# Side-chain swaps in a nanobody against cingulin

The target, a Streptococcus protein annotated as cingulin: MGMNDSLEEKYKQDIMNIEKVEESLDFMRQDAFRKTDMMIEELLYYTRNQSSNELYPIIHQMNANVEEFNLYLINRIHRLQDEKEEITAKYRKELEQLEEERRKQKREENL

The starting nanobody: QVQLQESGGGLVQAGGSLRLSCAASGNIFGLHFMGWYRQAPGKEREFVAAIIGERITIYADSVKGRFTISRDNAKNTVYLQMNSLKPEDTAVYYCASGSLRYWGQGTQVTVSS

The predicted pose of the binder on its target:
Amino acid sequence: MGMNDSLEEKYKQDIMNIEKVEESLDFMRQDAFRKTDMMIEELLYYTRNQSSNELYPIIHQMNANVEEFNLYLINRIHRLQDEKEEITAKYRKELEQLEEERRKQKREENL
Amino acid sequence: QVQLQESGGGLVQAGGSLRLSCAASGNIFGLHFMGWYRQAPGKEREFVAAIIGERITIYADSVKGRFTISRDNAKNTVYLQMNSLKPEDTAVYYCASGSLRYWGQGTQVTVSS
């Protein structure tokens, strides 16, 4: 395994690990909405013989909470996307360094 | 940052119909709960209708059976179909997110006798 293959393998692994976390956070986000909707549907069922006016503030607060949680998770996903960019930039820089060493070695061989 | 824009208001005769639209743009992640509110002159803003996700709808008692809320997520737009309009429905209609953090500028609905 050459140095380029080892570097590429580490890069691919690092990106894959981040993408697994992104997937997990997106699942948590969707799951929170689904669970909140299930609770709202249950609440609507239990209060079906009552005025909707008393129910609205409770449902509004439940949705405000899950929307806040969603914004938190979206921000974490954006940070992971930034980290992928940083890892990619580091990988490209390391490839440039290996190419530079190859050029230097070739020049020394021609002497 | 979310921007909400209402449209579709106007003048209509009692018994008539209007359809309001609320288009969302910007950082719209998490606009799961969208609601319509209204404010008549000299009155407090009151809840009209909300849609949560795709199918959960809630209506104020005063509009049940006459108003229908719906959404088109591909267009990031929420609609309020208003039928059998009455003079007491006259108000500025606002759309808002579930957090009440983001509001549109409002659209005037006037129902004449």

The site was a largely helical surface running from target Phe33 to Ile74. It mixed hydrophobic side chains, such as Ile40, Leu44, Tyr56, Ile59 and Leu71, with polar ones, such as Asp37, His60, Asn63 and Glu67. The nanobody met it with all three CDR loops and part of its framework.

All structures and binding outcomes here were computed, and none was checked by experiment. Residues are numbered sequentially along each chain, not by an antibody scheme. Every swap was made in the binder, on the best design so far, called the baseline.

## Design 1

Relative to the baseline, His32Ile with Ser99Tyr greatly weakened the predicted association, and no reliable pose emerged. In CDR1, binder His32 had rested against target Phe33 and hydrogen-bonded to target Asp37, a bond isoleucine's side chain cannot make. In CDR3, binder Ser99 had bonded to target Glu67 through its backbone. Either swap could have been responsible.

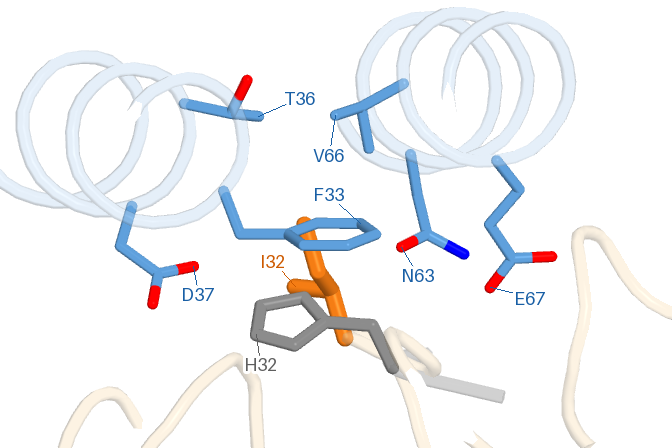
His32Ile near target Phe33, Asp37 and Asn63, with the old side chain gray, the new one orange and target residues blue. Dashes in these pictures mark polar contacts in a single prediction; the text goes by what most predictions agree on, which may be fewer bonds.

## Design 2

Modelled binding by the Gly30Asp and Ile52Asp variant trailed the baseline's, and its placement was uncertain. Binder Ile52, in CDR2, had lain against target Ile40 and Asn63, while Gly30 had grazed target Glu67 and Asn70. One new carboxylate may have been poorly solvated beside the hydrophobic residue, and the other repelled by the glutamate.

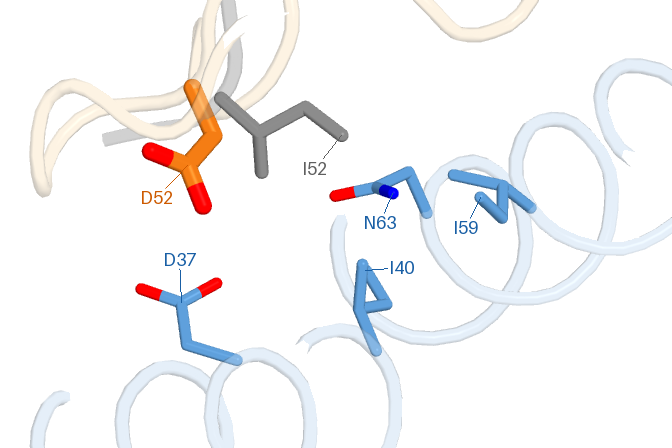
Ile52Asp, overlaid on the earlier pose, with target Asp37, Ile40, Ile59 and Asn63.

## Design 3

For Phe29Gln, His32Arg, Arg55Leu and Ile58Thr together, the computed verdict was unfavorable. Binder Arg32 looked well matched, forming a salt bridge with target Asp37 and hydrogen bonds to Asn63 and Glu67. But the smaller binder Thr58 lost its hold on target Ile59, Leu55 gave up a faint contact with target Glu41, and Gln29 remained peripheral. The backbone bonds from binder Gly98 and Ser99 also went, and the losses apparently outweighed the gains.

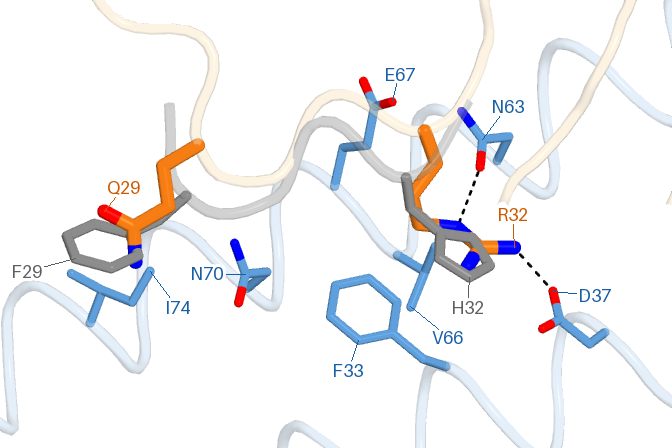
His32Arg and Phe29Gln with target Phe33, Asp37, Asn63, Glu67 and Ile74.

## Design 4

Ile56Arg with Gly98Arg gave a severely impaired binder in the prediction, with no dependable pose. Binder Ile56 had fitted against target Asp37, Ile40 and Glu41, and Gly98 had made a backbone bond to target His60. Arginine might seem suited to those acidic neighbors, but its bulk may have been hard to accommodate at either position.

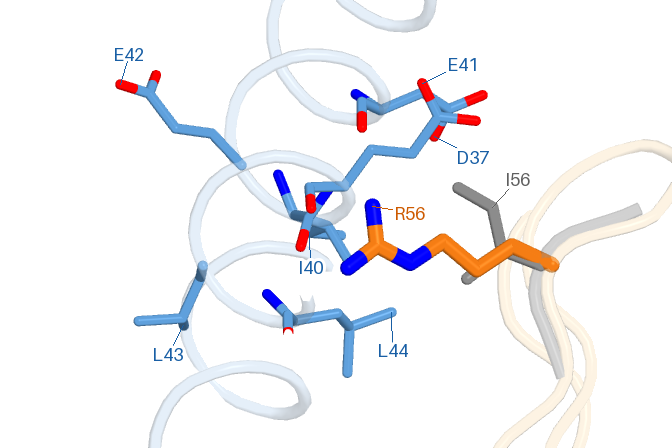
Ile56Arg, overlaid on the earlier pose, beside target Asp37, Ile40, Glu41 and Leu44.

## Design 5

The variant carrying Phe33Ile, Ile52Ser, Ser97Gly and Gly98Lys was predicted to bind more weakly than the baseline and could not be placed with confidence. It removed the binder ring that had lain on target His60 and Asn63 and shrank the side chain covering target Ile40. It also put a long, charged residue where binder Gly98 had approached target His60. Binder Ser97 had made no steady contact.

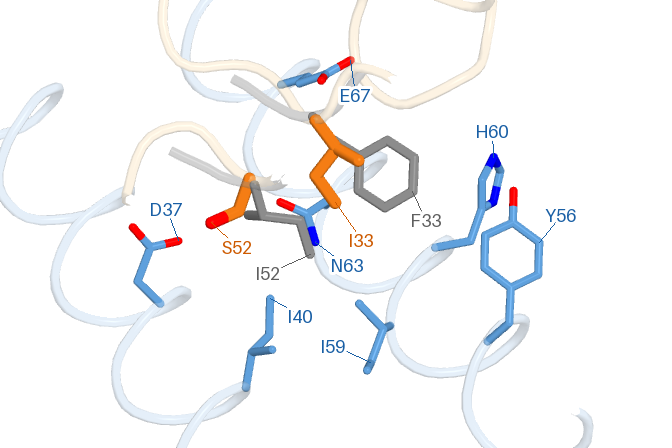
Phe33Ile and Ile52Ser, overlaid on the earlier pose, with target Ile40, His60 and Asn63.

## Design 6

Leu31Phe with His32Asn weakened the modelled association. Binder Asn32 kept the hydrogen bond to target Asp37 and added one to Asn63, but no longer pressed against Asp37 as the histidine had. Binder Ile56 also slipped off target Ile40, while position 31 only brushed target Glu67 before and after. The extra hydrogen bond may not have repaid the looser fit.

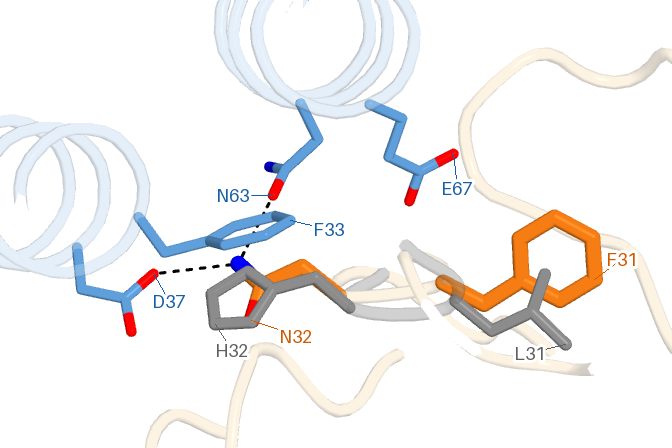
His32Asn and Leu31Phe with target Phe33, Asp37, Asn63 and Glu67.

## Design 7

With Phe29Trp, His32Ala, Gly53Phe and Gly98Ile, predicted binding fell far behind the baseline's, leaving no trustworthy pose. Alanine could not reproduce the bond from binder His32 to target Asp37. The other swaps added bulk at the edge near target Leu71, at a CDR2 glycine without steady contacts, and beside target His60. Replacing glycines can also strain a loop, so several causes were plausible.

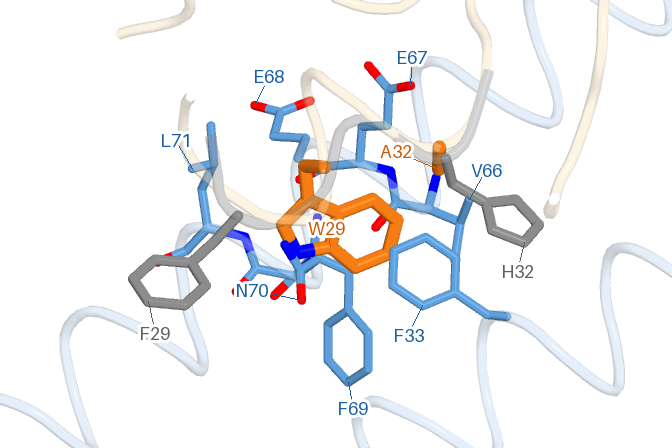
Phe29Trp and His32Ala, overlaid on the earlier pose, with target Phe33, Glu67, Asn70 and Leu71.

## Design 8

For Phe33Asp with Gly98Asn, the computed verdict was neutral, and the baseline stayed. Binder Asp33 still met target Asn63 but lost the ring's contact with His60 and the backbone bond to Glu67. Binder Asn98 lost the bond to target His60, and Ser99 its bond to target Glu67. A new contact between binder Ala50 and target Tyr56 seemed small compensation, so the contacts did not really explain the tie.

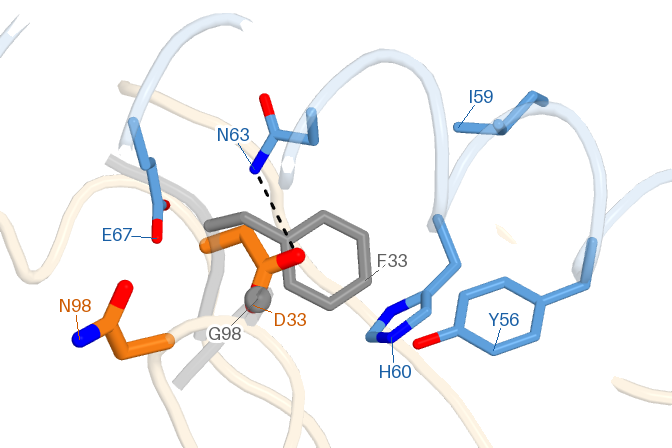
Phe33Asp and Gly98Asn with target Tyr56, His60, Asn63 and Glu67.

## Design 9

His32Tyr with Phe33Leu made a much poorer binder by prediction, and its pose was unresolved. Tyrosine can donate a hydrogen bond, but its longer reach may not have suited the spot where binder His32 met target Asp37. Next door, leucine replaced the flat ring that had rested on target His60 and Asn63.

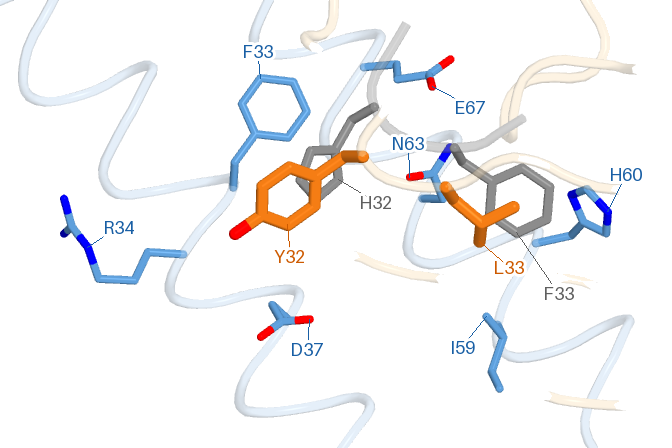
His32Tyr and Phe33Leu with target Phe33, Asp37, His60 and Asn63.

## Design 10

The Phe29Asp, Gly30Arg, His32Ile and Ser99Lys variant was expected to bind far more weakly than the baseline. New charges went in near target Glu67, Asn70 and Leu71, and binder position 32 again lost its polar group for target Asp37. Without a credible pose, I could not tell whether the basic side chains reached the glutamate.

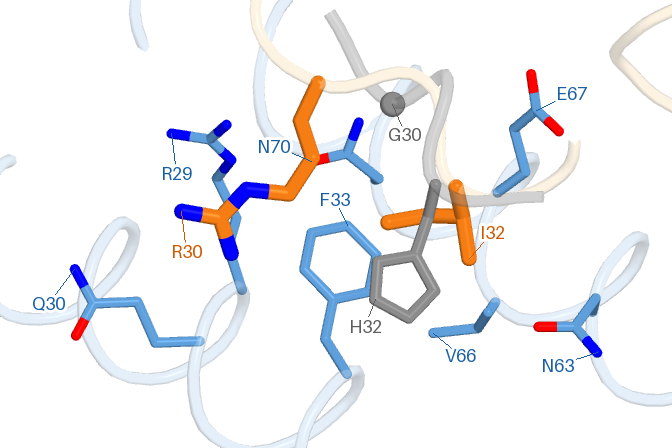
His32Ile and Gly30Arg with target Phe33, Asn63, Glu67 and Asn70.

## Design 11

Ile58Phe with Leu100Gly strengthened the predicted association, and this design became the baseline. Binder Ile58 had rested only on target Ile59, whereas the phenylalanine spread across target Leu44, Ser52, Leu55, Tyr56 and Ile59. Framework Asp61 also gained a hydrogen bond to target Ser52.

There were costs: binder Gly100 and Phe33 both lost contact with target His60, Ile56 left target Ile40, and Ser99 lost its bond to target Glu67. A ring filling a mostly hydrophobic patch was the likeliest source of the gain, though it was not tested alone.

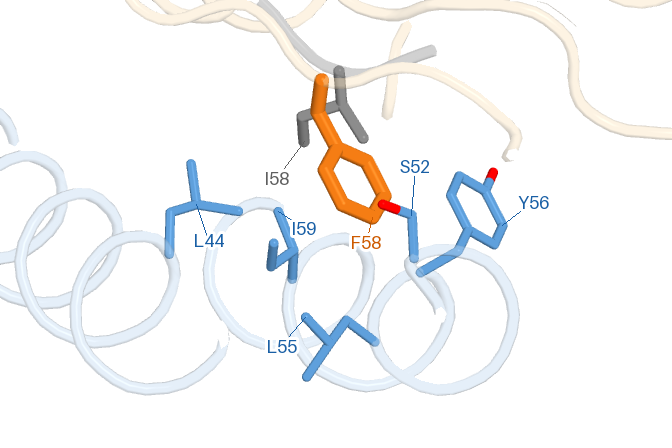
Ile58Phe with target Leu44, Ser52, Leu55, Tyr56 and Ile59.

## Design 12

With Phe33Trp and Gly100Leu, modelled binding surpassed the baseline's, and both swaps were carried forward. The binder's larger indole kept the contact with target Asn63 and the backbone bond to Glu67, while extending over Tyr56, Ile59 and His60. The restored binder Leu100 returned to target His60, and His32 gained packing and a backbone bond at target Glu67. Both swaps probably helped cover the middle of the site.

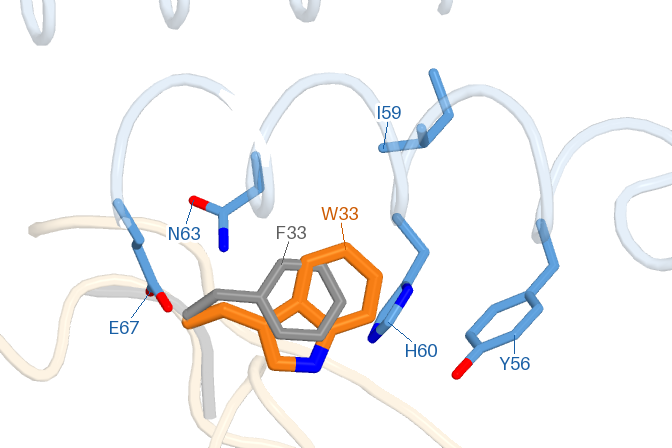
Phe33Trp with target Tyr56, Ile59, His60, Asn63 and Glu67.

## Design 13

For Leu31Phe, Thr57Pro, Ser99Tyr and Arg101Gln, the computed verdict was favorable, making this the new baseline. Binder Ser99 had only skimmed target Glu67. The tyrosine lay along target Ala64, Glu67, Glu68 and Leu71, hydrogen-bonding to Glu68 and, through its backbone, to Glu67. Binder Leu100 moved from target His60 to Leu71, and Gly98 lost its bond to target His60.

The other swapped residues made only glancing contacts, so I suspect the tyrosine mattered most. It had also appeared in design 1, where His32Ile or the different background may have masked its value.

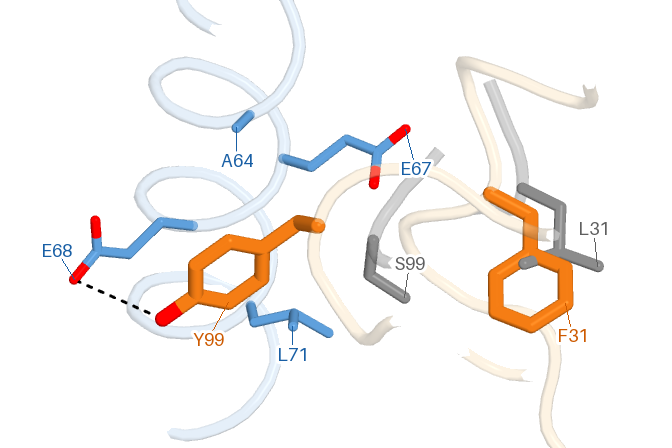
Ser99Tyr and Leu31Phe with target Ala64, Glu67, Glu68 and Leu71.

## Design 14

Phe31Ile, His32Tyr, Pro57Ile and Tyr99Phe produced a badly impaired binder in the model, without a convincing pose. Binder positions 31 and 57 had been marginal to the interface. More suspect were the loss of binder His32, which had engaged target Phe33, Asp37 and Glu67, and the removal of the hydroxyl that could bond to target Glu68.

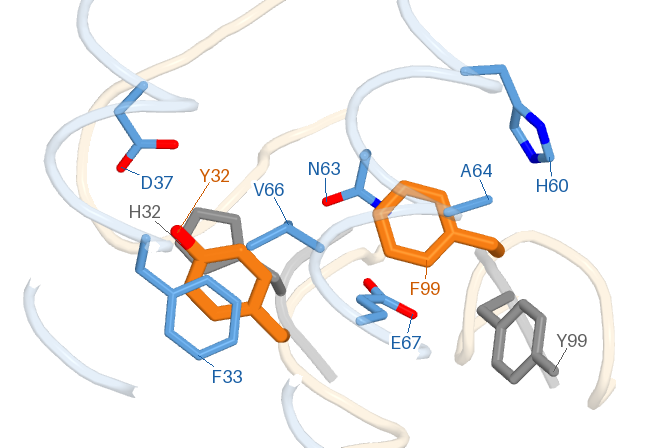
Tyr99Phe and His32Tyr, overlaid on the earlier pose, with target Phe33, Asp37, Ala64 and Glu67.

## Design 15

The Phe58Val and Tyr99Phe variant was predicted to bind much more weakly than the baseline. Binder Val58 only grazed target Leu44 and Ile59, leaving most of the former ring's patch uncovered. Binder Phe99 kept the tyrosine's packing but bonded to neither target Glu67 nor Glu68, and Leu100 came off target Leu71. Lost hydrophobic cover and lost hydrogen bonds could both have contributed.

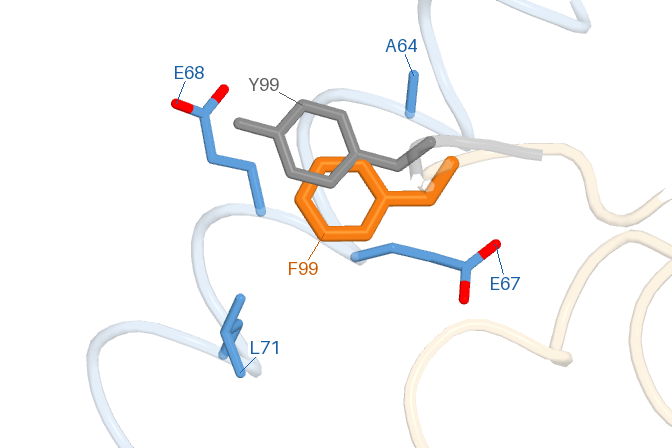
Tyr99Phe with target Ala64, Glu67, Glu68 and Leu71.

## Design 16

Phe29Leu, Ile52Leu, Tyr59Pro and Gly98Val greatly weakened the computed association. Binder Leu52 kept target Ile40 and added Ile59, Val98 settled against target His60, and Pro59 retained a backbone bond to target Ser52. However, binder position 29 lost target Ile74, Tyr37 lost its packing with target Tyr56, and Tyr99 its backbone bond to target Glu67. These changes hardly explained so large a drop; the proline or valine may have strained the backbone.

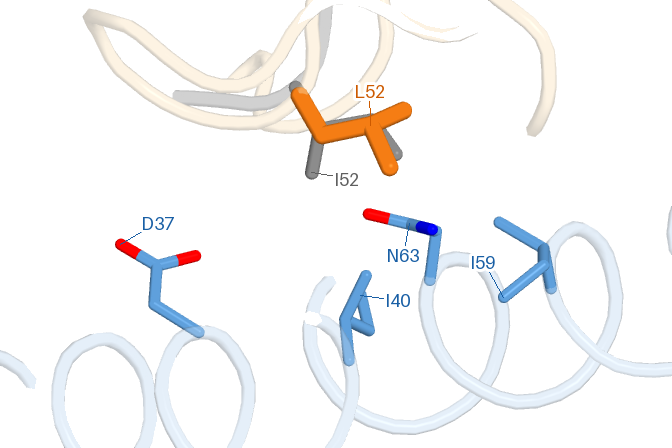
Ile52Leu with target Asp37, Ile40, Ile59 and Asn63.

## Design 17

With His32Asn, Phe58Ile, Leu100Asn and Gln101Ala, predicted binding trailed the baseline's by a wide margin. Binder Asn32 preserved the histidine's hydrogen bonds and added one to target Asn63. But binder Ile58 held only target Tyr56, and neither Asn100 nor Ala101 made steady contact. Framework Tyr37 and Asp61 lost their bonds to target Tyr56 and Ser52, respectively, suggesting that the ring at binder position 58 had helped seat its neighbors.

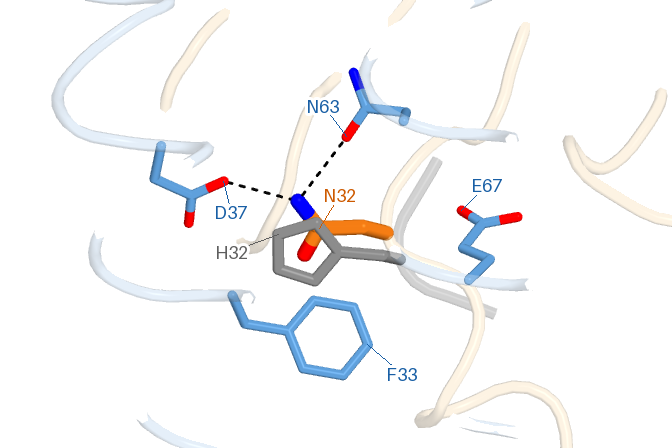
His32Asn with target Phe33, Asp37, Asn63 and Glu67.

## Design 18

For Phe31Ser, Phe58Asn, Gly98Arg and Leu100Phe, the modelled verdict was strongly unfavorable, and the pose was indeterminate. A small amide at binder position 58 was a poor chemical match for target Leu44, Leu55 and Ile59. The arginine and the new phenylalanine may also have crowded CDR3 near target His60 and Leu71, whereas binder Phe31 had had little contact to lose.

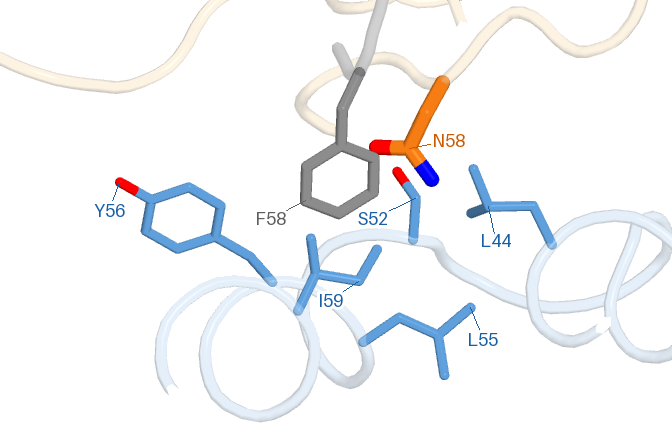
Phe58Asn with target Leu44, Ser52, Leu55, Tyr56 and Ile59.

## Design 19

Trp33Phe, Phe58Ile, Tyr99Thr and Gln101Ser gave a greatly impaired binder by prediction. Binder Phe33 lost target Ile59 and the backbone bond to Glu67, Ile58 only brushed target Ile59, and Thr99 kept just its backbone bond to target Glu67. Binder Ser101 made no steady contact, Asp61 shifted from target Ser52 to Asn53, and Leu100 from target Leu71 to His60. Shrinking the large aromatics together probably left too much of the site uncovered.

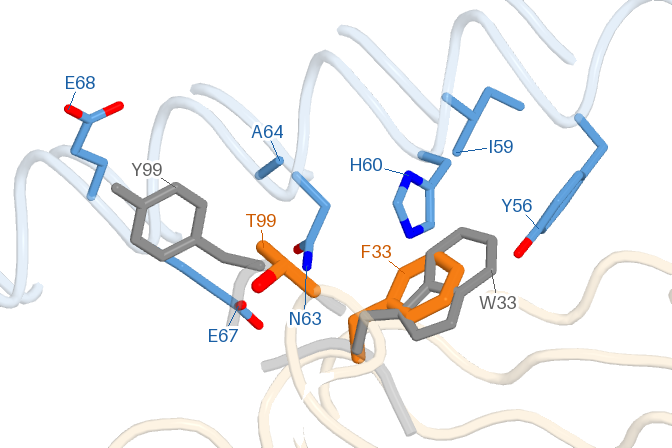
Trp33Phe and Tyr99Thr with target Tyr56, Ile59, His60, Asn63, Glu67 and Glu68.

## What the target wants

The best overall was design 13, which differed from the start by Leu31Phe, Phe33Trp, Thr57Pro, Ile58Phe, Ser99Tyr and Arg101Gln. It was predicted to bind far better than the starting nanobody, with a confidently modelled interface.

Its sequence: QVQLQESGGGLVQAGGSLRLSCAASGNIFGFHWMGWYRQAPGKEREFVAAIIGERIPFYADSVKGRFTISRDNAKNTVYLQMNSLKPEDTAVYYCASGYLQYWGQGTQVTVSS

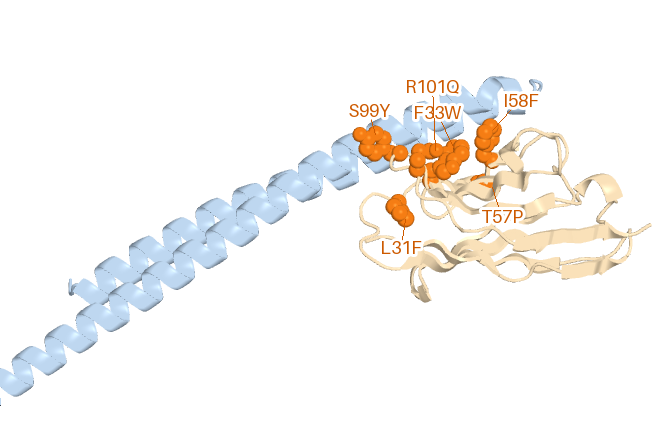
The final complex, with the target pale blue, the binder pale orange and side chains that differ from the start shown as orange spheres.

The predictions favored large aromatics along the helical surface. Binder Phe58 covered the patch around target Leu44, Leu55, Tyr56 and Ile59, and Trp33 spanned target Tyr56 to Asn63. Binder Tyr99 lay along target Ala64 to Leu71 and offered a hydroxyl to Glu68. Each arrived with other swaps, so their individual credit remains an inference.

At binder position 32, the predictions favored histidine, which both fitted against and bonded to target Asp37. Arginine and asparagine preserved a pose, though in weaker designs, while no design with isoleucine, alanine or tyrosine there had a reliable one. Hydrophobic support came from binder Phe29, Ile52, Ile56 and Leu100. In the framework, Tyr37 and Phe47 held target Tyr56, while Asp61 and Lys64 bonded to target Ser52.

The predictions argued against shrinking the large aromatics, making binder position 52 polar, or placing basic or branched residues at binder Gly98, where only asparagine appeared without a net loss. Overall, they favored broad, close packing with hydrogen bonds to the target's acidic side chains, and no design that added charge came out ahead.